The target was an HTH luxR-type domain-containing protein from Actinomycetes.

Target sequence, possibly a single domain: MAAADTPRRDPQVSGLTQRERGVIRLVALGRSNAEIAGELLLGRATVKTHVSRVLTKLKLRDRTQLAAFAHRNGLV

Starting antibody Fv, with heavy (HC) and light (LC) chains each numbered sequentially: VH: QVQLVQSGAEVKKPGSSVKVSCKASGGTFRNYPYSWVRQAPGQGLEWMGGIFVLVDFTNYAQKFQGRVTITADESTSTAYMELSSLRSEDTAVYYCARSDGPGSTGVLFGIWGQGTMVTVSS VL: DIQMTQSPSTLSASVGDRVTITCRASQSVDTELAWYQQKPGKAPKLLIYKTSTLQSGVPSRFSGSGSGTEFTLTISSLQPDDFATYYCQQDGDDPPTFGGGTKVEIK

This is the structural model for those sequences.
Amino acid sequence: MAAADTPRRDPQVSGLTQRERGVIRLVALGRSNAEIAGELLLGRATVKTHVSRVLTKLKLRDRTQLAAFAHRNGLV
Amino acid sequence: QVQLVQSGAEVKKPGSSVKVSCKASGGTFRNYPYSWVRQAPGQGLEWMGGIFVLVDFTNYAQKFQGRVTITADESTSTAYMELSSLRSEDTAVYYCARSDGPGSTGVLFGIWGQGTMVTVSS
Amino acid sequence: DIQMTQSPSTLSASVGDRVTITCRASQSVDTELAWYQQKPGKAPKLLIYKTSTLQSGVPSRFSGSGSGTEFTLTISSLQPDDFATYYCQQDGDDPPTFGGGTKVEIK
């Protein structure tokens, strides 16, 4: 019987700000940028900027990869 | 159906703190962000910050950073705002507010508490 | 912070009048603009969001328009129930900010 593995946290997780973590969590839950803005009480432009910066910081291509990153690292 | 019921009016001395409660009835508390907005007498509205329990997130307006603490108690469906080091300029009605539904787009306040008057005087 | 400037600060009008209130933003907020109505002693009530979308239950005599930095709220035929102070609010950038208000007084 194989034991279930807990995903190893990417070292870059410790470098994420509270706002970046909030954005990532909601992306993983399937929220749009407009929904994230309303839920985190941020401006629409701020959310767009954070999504772009997070993708660049984590070297991810798109929101699908970002959602997968969040799930692998226990951020959701 | 959703109502936000706030704690009663308070009179405070300068330098003290106040903690205002906002009890949400109806619906799922953790699925909505709750904001605090204040209004000084004869003046406009000012967003102070808010909390979204679902993702363990708080956001504060820079002006209030360091003086305001926003918390929530899911077991009682209650949000709290505590403002410390009170000054006469903090005399205002303090409202809690939230959006109409989960995943609402934008920062919008469709549902408001009745307001809590906080008076800061010597 | 984006500063929101409302004009006029006060206006007087008669029942049946067409009333227009203007809100200007210090920088573009695209279409991220809401309008609230507030009566004395009461909490604000959301009327319009995303510039022109009416909140459920709001009478169709209320309408909104604009984009970027200039926005208007129009009441096509003022009713006695419309005596109130009106606030615009942007959510295009952090933090959300409100205009200073326009008090509509009925002659």

All structures and binding outcomes were computed predictions, with no measurements behind them.

In the first trial, HC P33H + HC S35Y + HC G106N + LC D94M, the predicted interaction with the target suffered severely. The variant could not be placed reliably. In the starting design, HC Pro33 lay against target Glu39 and Leu41, HC Ser35 grazed Leu41, and HC Gly106 shared a backbone hydrogen bond with Ala34. LC Asp94 hydrogen-bonded to target Gly43 and Thr46. Larger side chains may have crowded Leu41, but no single replacement could be blamed.

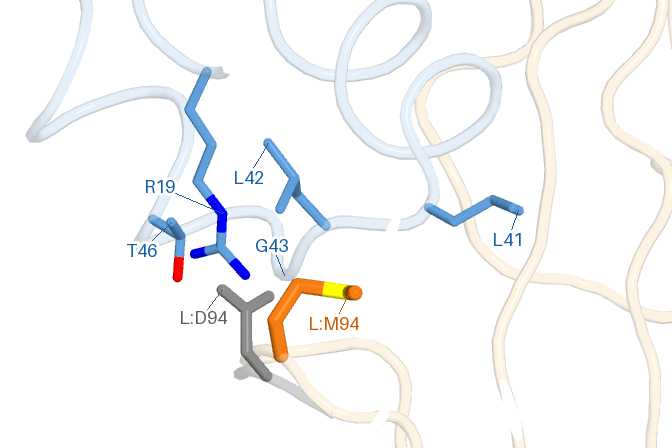
LC D94M laid onto the earlier pose near target Leu42, Gly43 and Thr46, with the old side chain gray, the new one orange and target residues blue. These views use one predicted model apiece and draw its polar contacts as dashes; only those that persist from model to model count as bonds in the text.

HC D56Y was predicted to rank above the starting design and became the working design. Tyr56, like the aspartate before it, only brushed target Arg25, so its own contacts did not explain the gain. Nearby, HC Phe57 exchanged target Gln18 for Leu42 and the HC Thr58 backbone bonded to Arg19, suggesting that CDR-H2 had resettled.

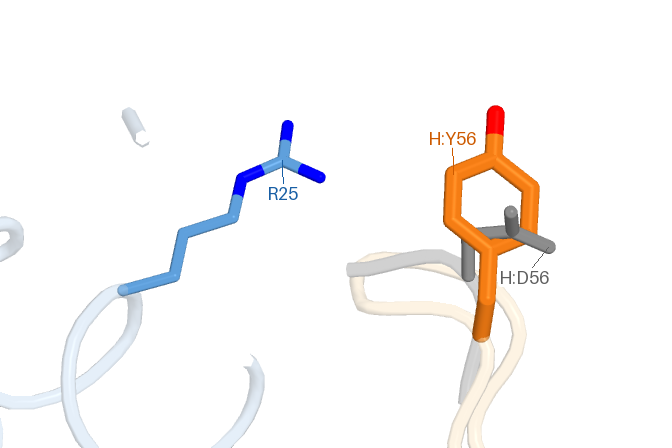
HC D56Y beside target Arg25.

For HC F52D, the predicted outcome was a large loss of affinity. Phe52 had rested on target Leu26, Glu39 and Leu40, and without it no dependable pose emerged. Aspartate probably removed nonpolar cover from the leucines while bringing a negative charge close to Glu39.

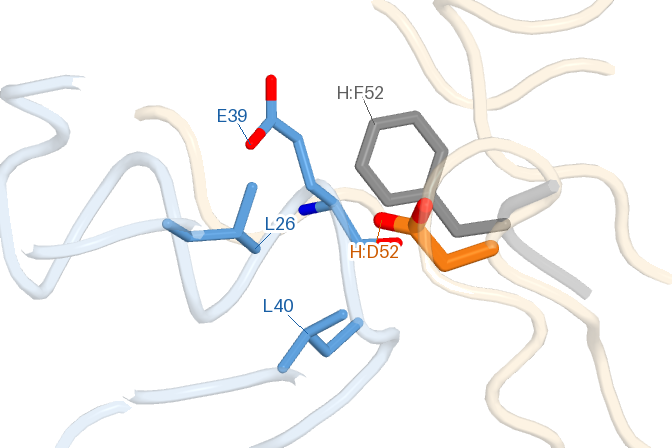
HC D52 from the F52D variant, laid onto the earlier pose near target Leu26, Glu39 and Leu40.

In the modelled complex, HC F52N + HC F57A + HC T58Q + HC G106S bound far less favorably than the working design. Its placement was again uncertain. The variant lacked both the ring of Phe52 and that of Phe57, which had covered target Arg19, Leu40 and Leu42. Lost aromatic packing was a plausible cause, although the other replacements could have contributed.

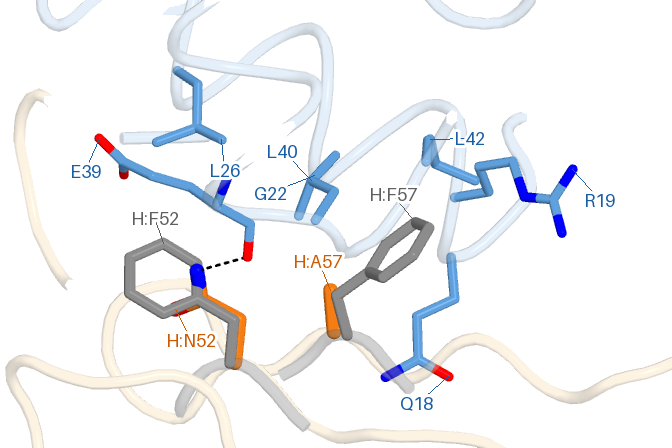
HC F52N + HC F57A near target Arg19, Leu26, Glu39, Leu40 and Leu42.

With HC S35G + HC F57H + HC T105R + LC D93S, the computed interaction deteriorated sharply. His57 kept target Leu40 and reached Gln18 but gave up Arg19 and Leu42. Arg105 found no lasting partner, whereas threonine had sat against target Ala34 and Glu35. Positions 35 and 93 remained marginal contacts, and the loss could not be apportioned.

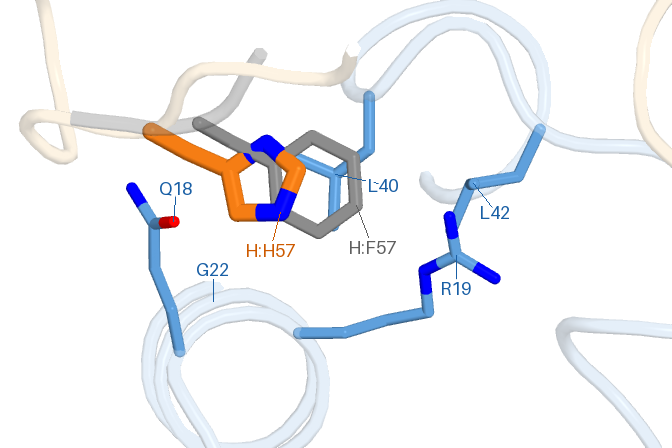
HC F57H near target Gln18, Arg19, Leu40 and Leu42.

Prediction placed HC F57Y + HC G103R + LC G92Y above the working design, and all three replacements were carried forward. Tyr57 preserved the packing on target Arg19 and Leu40 and added a hydrogen bond to the Leu40 backbone, a bond unavailable to the phenylalanine ring. In CDR-H3, Arg103 formed a salt bridge with target Glu35, which glycine had only skimmed, despite lying near the like-charged Arg31. In CDR-L3, previously idle position 92 now packed on target Ala45 and made backbone hydrogen bonds with Arg44 and Ala45. Each offered a possible source of the gain.

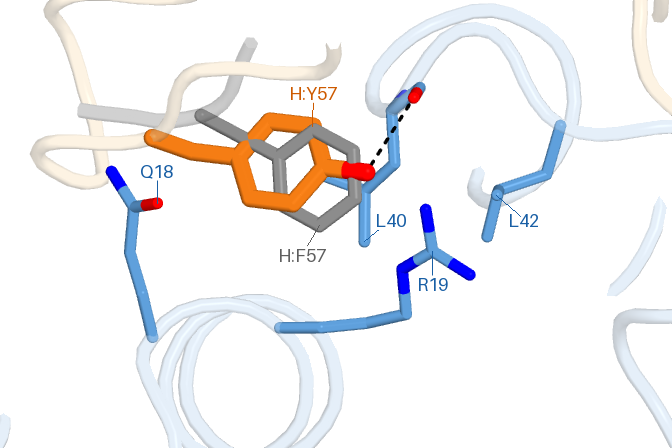
HC F57Y near target Gln18, Arg19, Leu40 and Leu42.

The predicted outcome for LC D91L + LC Y92V + LC D94I was essentially unchanged affinity, and the working design stood. Positions 91 and 92 lost their backbone bonds to the target, and Ile94 traded hydrogen bonds with target Gly43 and Thr46 for packing on Leu41 alongside Leu42. Nonpolar contact, with some HC rearrangement, may have offset the lost polar interactions.

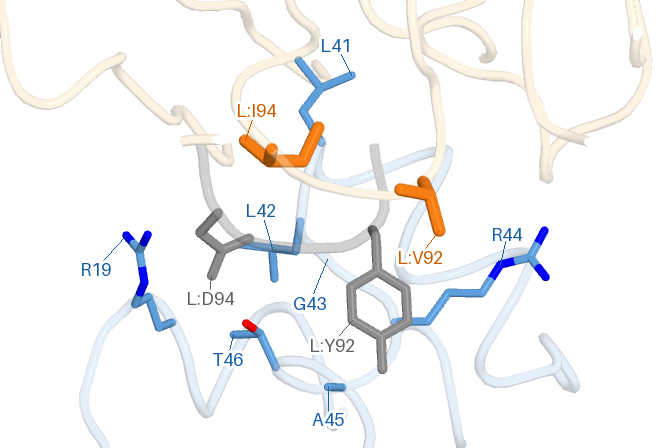
LC Y92V + LC D94I along target residues Leu41 to Thr46.

Modelled against the target, HC F52I + HC Y57G + HC T58P bound much more weakly than the working design. No trustworthy pose was obtained. Phe52 had contacted target Glu39, Tyr57 had engaged Arg19 and Leu40, and Thr58 had hydrogen-bonded to Gln18. Besides removing both rings, the replacements may have distorted CDR-H2 through the adjacent glycine and proline.

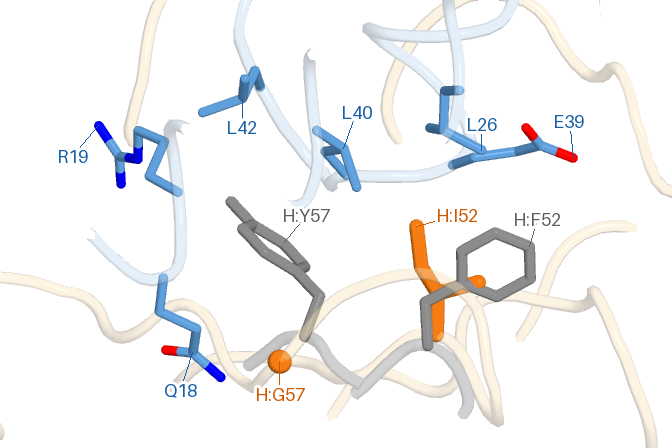
HC F52I + HC Y57G laid onto the earlier pose near target Arg19, Glu39 and Leu40.

The predicted interaction suffered with HC L54V. Leu54 had lightly touched target Leu29 and Arg31, and the shorter valine reached only Leu29. HC Tyr57 also switched its hydrogen bond from target Leu40 to Arg19, and HC Thr58 lost its bond to Gln18. The leucine may therefore have helped position the loop.

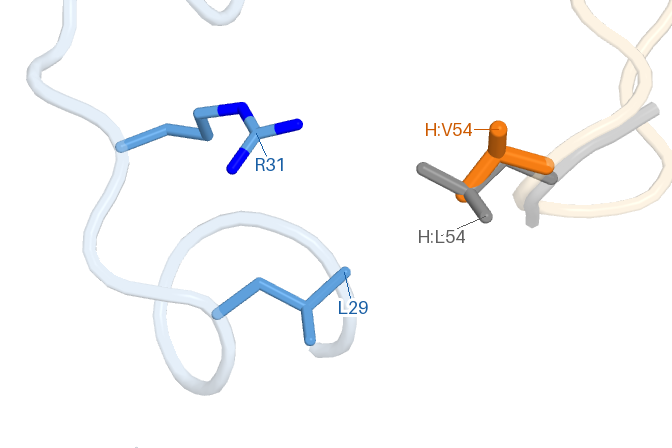
HC L54V near target Leu29 and Arg31.

HC V53P + HC Y56D + HC R103G fell below the working design in the predictions. Position 53 had no stable target contact as either residue. Asp56 only grazed target Gln18 and Arg25, which Tyr56 had by then engaged, and Gly103 forfeited the salt bridge to Glu35. The result was consistent with a useful Arg103 but did not isolate it.

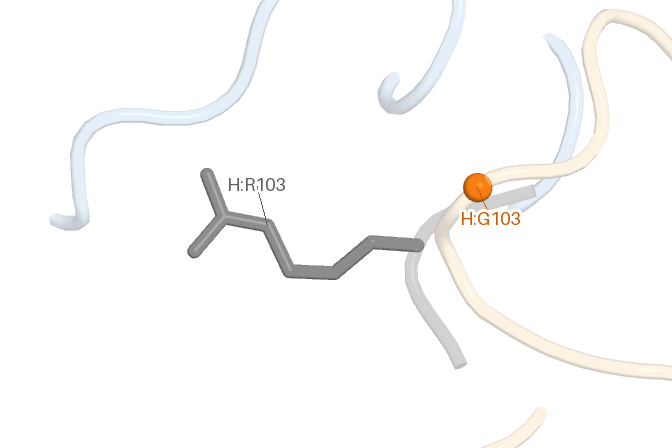
HC R103G, with the old binder laid onto the new pose and no target residue close enough to be drawn.

For LC D93G, little change in affinity was predicted, and the variant was not adopted. Asp93 had made only glancing contact with target Gly43 and Thr46, and glycine stayed near Gly43. Its side chain appeared dispensable, even though neighboring backbone bonds to target Arg44 and Ala45 lapsed.

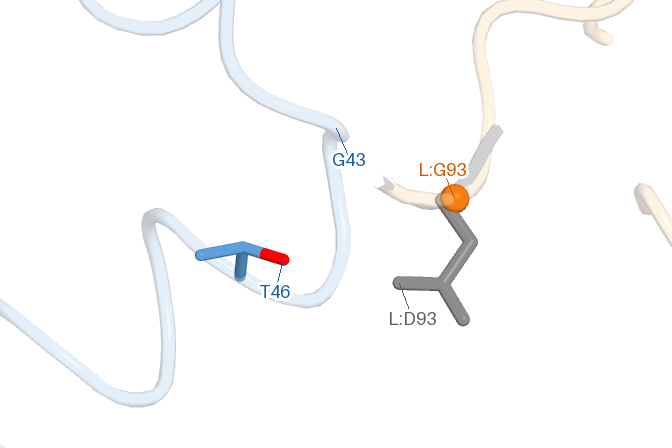
LC D93G near target Gly43 and Thr46.

In the computed complex, HC Y56D + HC L108Y + LC E32Q + LC D93G bound more favorably and became the working design. Asp56 kept the backbone bond to target Gln18 but lost the packing on Arg25, so tyrosine was evidently not required there. Position 108 made no persistent target contact before or after, and position 93 stayed peripheral. Gln32 still lay against target Arg44 without the former salt bridge, while LC Lys50 was no longer close to that arginine. Relief of this like-charge approach may have helped, but the contacts gave no clear explanation.

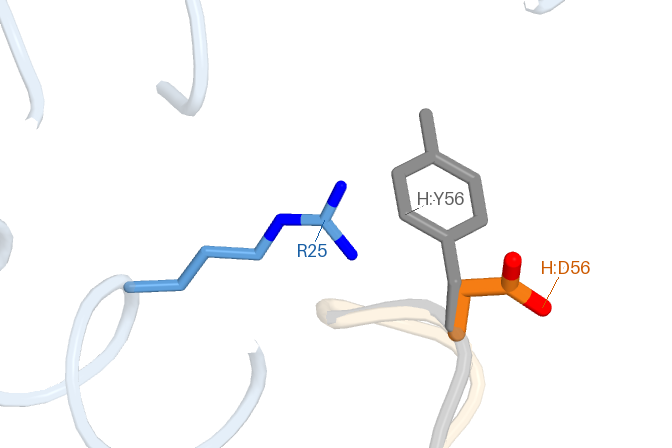
HC Y56D beside target Arg25.

The modelled interaction was greatly weakened by HC G50P. Proline pressed against target Leu41, which glycine had scarcely reached, but HC Asn59 lost its bonds to the Leu40 and Leu41 backbone, and HC Thr58 lost its backbone bond to Gln18. The rigid ring probably took up needed space or altered the base of CDR-H2.

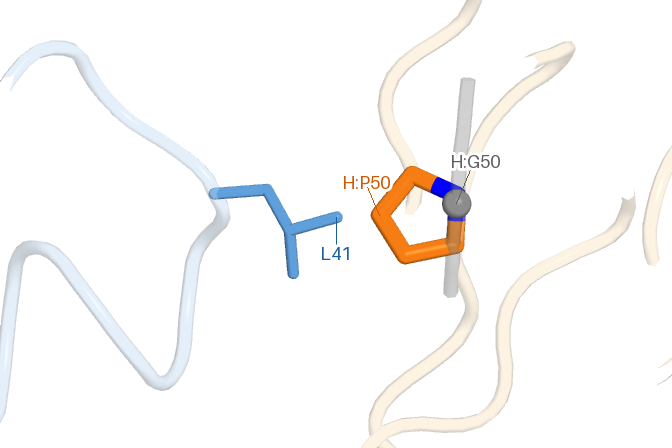
HC G50P beside target Leu41.

Computation put HC P33N far below the working design. Asn33 kept contact with target Leu41 and hydrogen-bonded to the backbone of Gly38 and Glu39. However, HC Val55 lost its packing on target Arg25 and Leu26, and HC Asp56 lost its bond to Gln18. The new polar bonds apparently did not make up for proline's compact, nonpolar fit.

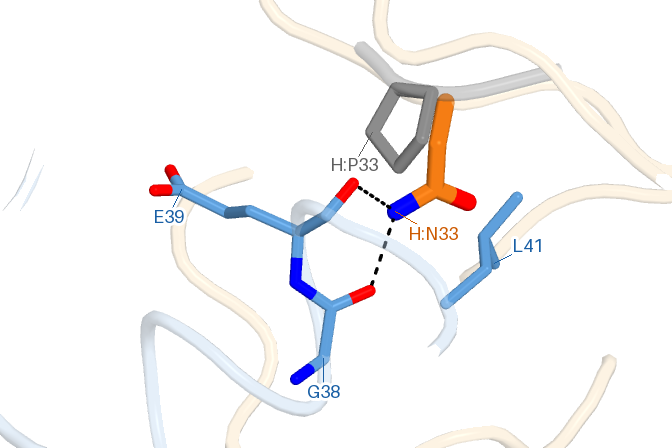
HC P33N near target Gly38, Glu39 and Leu41.

LC D94N had a predicted outcome of about equal affinity and was not retained. Asparagine preserved the hydrogen bonds to the target Gly43 backbone and Thr46, along with the packing on Leu42. The negative charge thus seemed unnecessary.

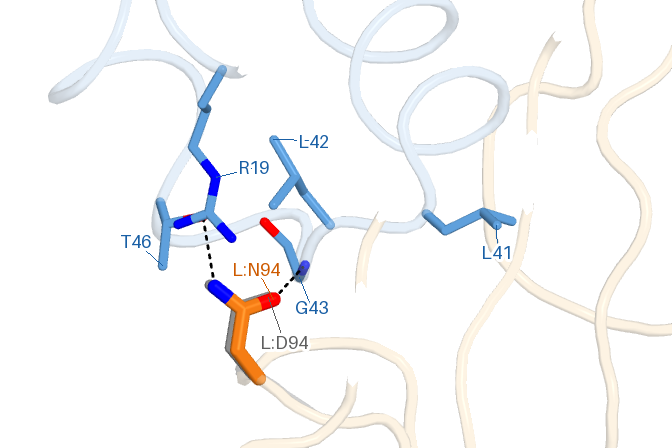
LC D94N near target Leu42, Gly43 and Thr46.

In models of the complex, HC Y34G + HC S35R + LC G93P bound far less favorably than the working design. Arg35 reached the target Gly38 backbone and packed on Leu41, but HC Pro33 lost its own contact with that leucine. Gly34 lost tyrosine's faint contact with Leu41, while Pro93 remained peripheral. Crowding by arginine and loss of structural support from Tyr34 were both possible causes.

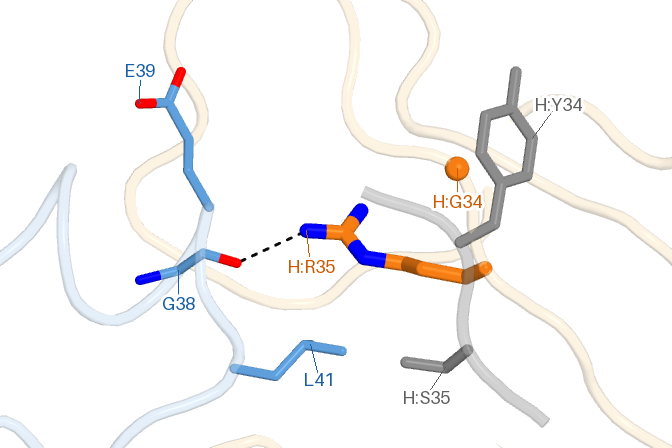
HC Y34G + HC S35R near target Gly38, Glu39 and Leu41.

The predicted interaction declined with HC S35G alone. Both residues only skirted target Leu41. HC Phe109 gained contact with that leucine, while HC Tyr57 lost its bond to the target Leu40 backbone. Every variant replacing Ser35, whether with a larger or smaller residue, had fared worse, suggesting that serine helped shape the site around Leu41.

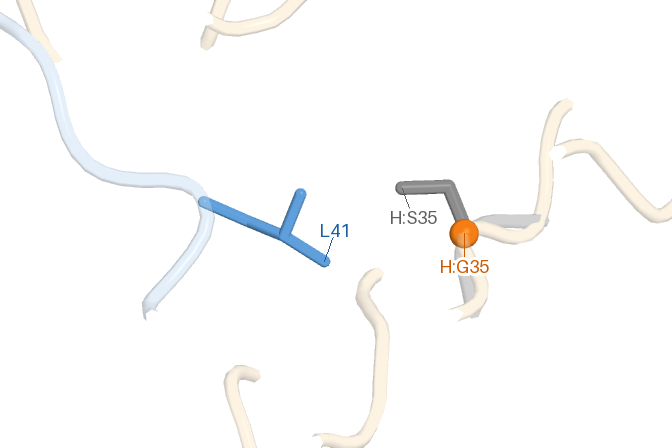
HC S35G beside target Leu41.

LC G93I was predicted to be roughly level with the working design, which was kept. Isoleucine made only slight contact with target Gly43 and Ala45, in keeping with a position that added little to the interface.

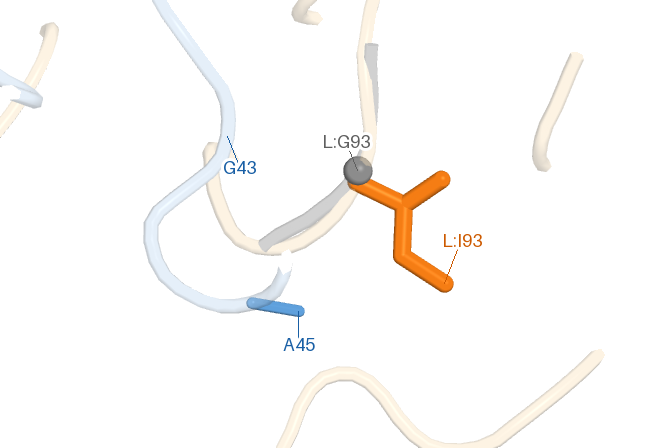
LC G93I near target Gly43 and Ala45.

The best design overall came from the twelfth trial and carried HC F57Y + HC G103R + HC L108Y + LC E32Q + LC G92Y + LC D93G, with HC position 56 restored to aspartate. It was predicted to bind far better than the starting design, with a confidently modelled interface.

Final sequence: VH: QVQLVQSGAEVKKPGSSVKVSCKASGGTFRNYPYSWVRQAPGQGLEWMGGIFVLVDYTNYAQKFQGRVTITADESTSTAYMELSSLRSEDTAVYYCARSDGPRSTGVYFGIWGQGTMVTVSS VL: DIQMTQSPSTLSASVGDRVTITCRASQSVDTQLAWYQQKPGKAPKLLIYKTSTLQSGVPSRFSGSGSGTEFTLTISSLQPDDFATYYCQQDYGDPPTFGGGTKVEIK

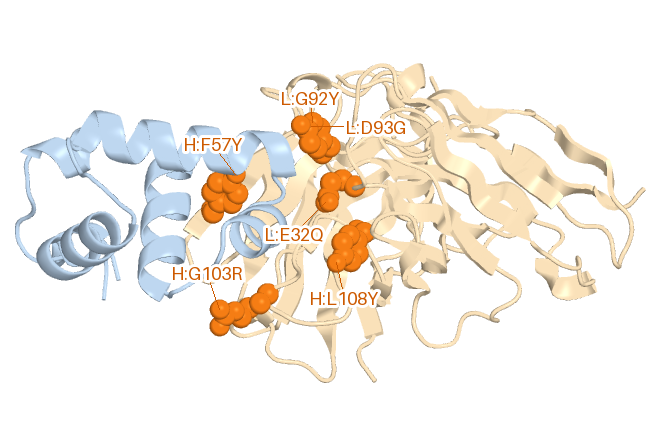
The whole final complex, with the target pale blue, the binder pale orange and side chains that differ from the start as orange spheres.

Taken together, the predictions favored a close fit around target Leu41, provided by HC Pro33, Trp47 and Val107, with Ser35 and Gly50 left unchanged beside them. In CDR-H2 they favored aromatic rings at HC 52, against target Glu39, and at HC 57, against Arg19 and Leu40. HC Leu54 was preferred to valine, HC Val55 covered target Arg25 and Leu26, and HC Thr58 and Asn59 supplied hydrogen bonds to Gln18, Arg19 and the Leu40–Leu41 backbone. Arginine at HC 103 facing target Glu35 and tyrosine at LC 92 against Ala45 were favored, though only as part of a group.

The LC was more permissive: position 94 accepted aspartate or asparagine, or isoleucine in combination, position 93 accepted aspartate, glycine or isoleucine, and position 32 needed no salt bridge to target Arg44. The predictions disfavored an acid at HC 52, combinations that removed the CDR-H2 rings, and reshaping of the Leu41 site at HC 33, 35 or 50, even when the replacement made new contacts of its own.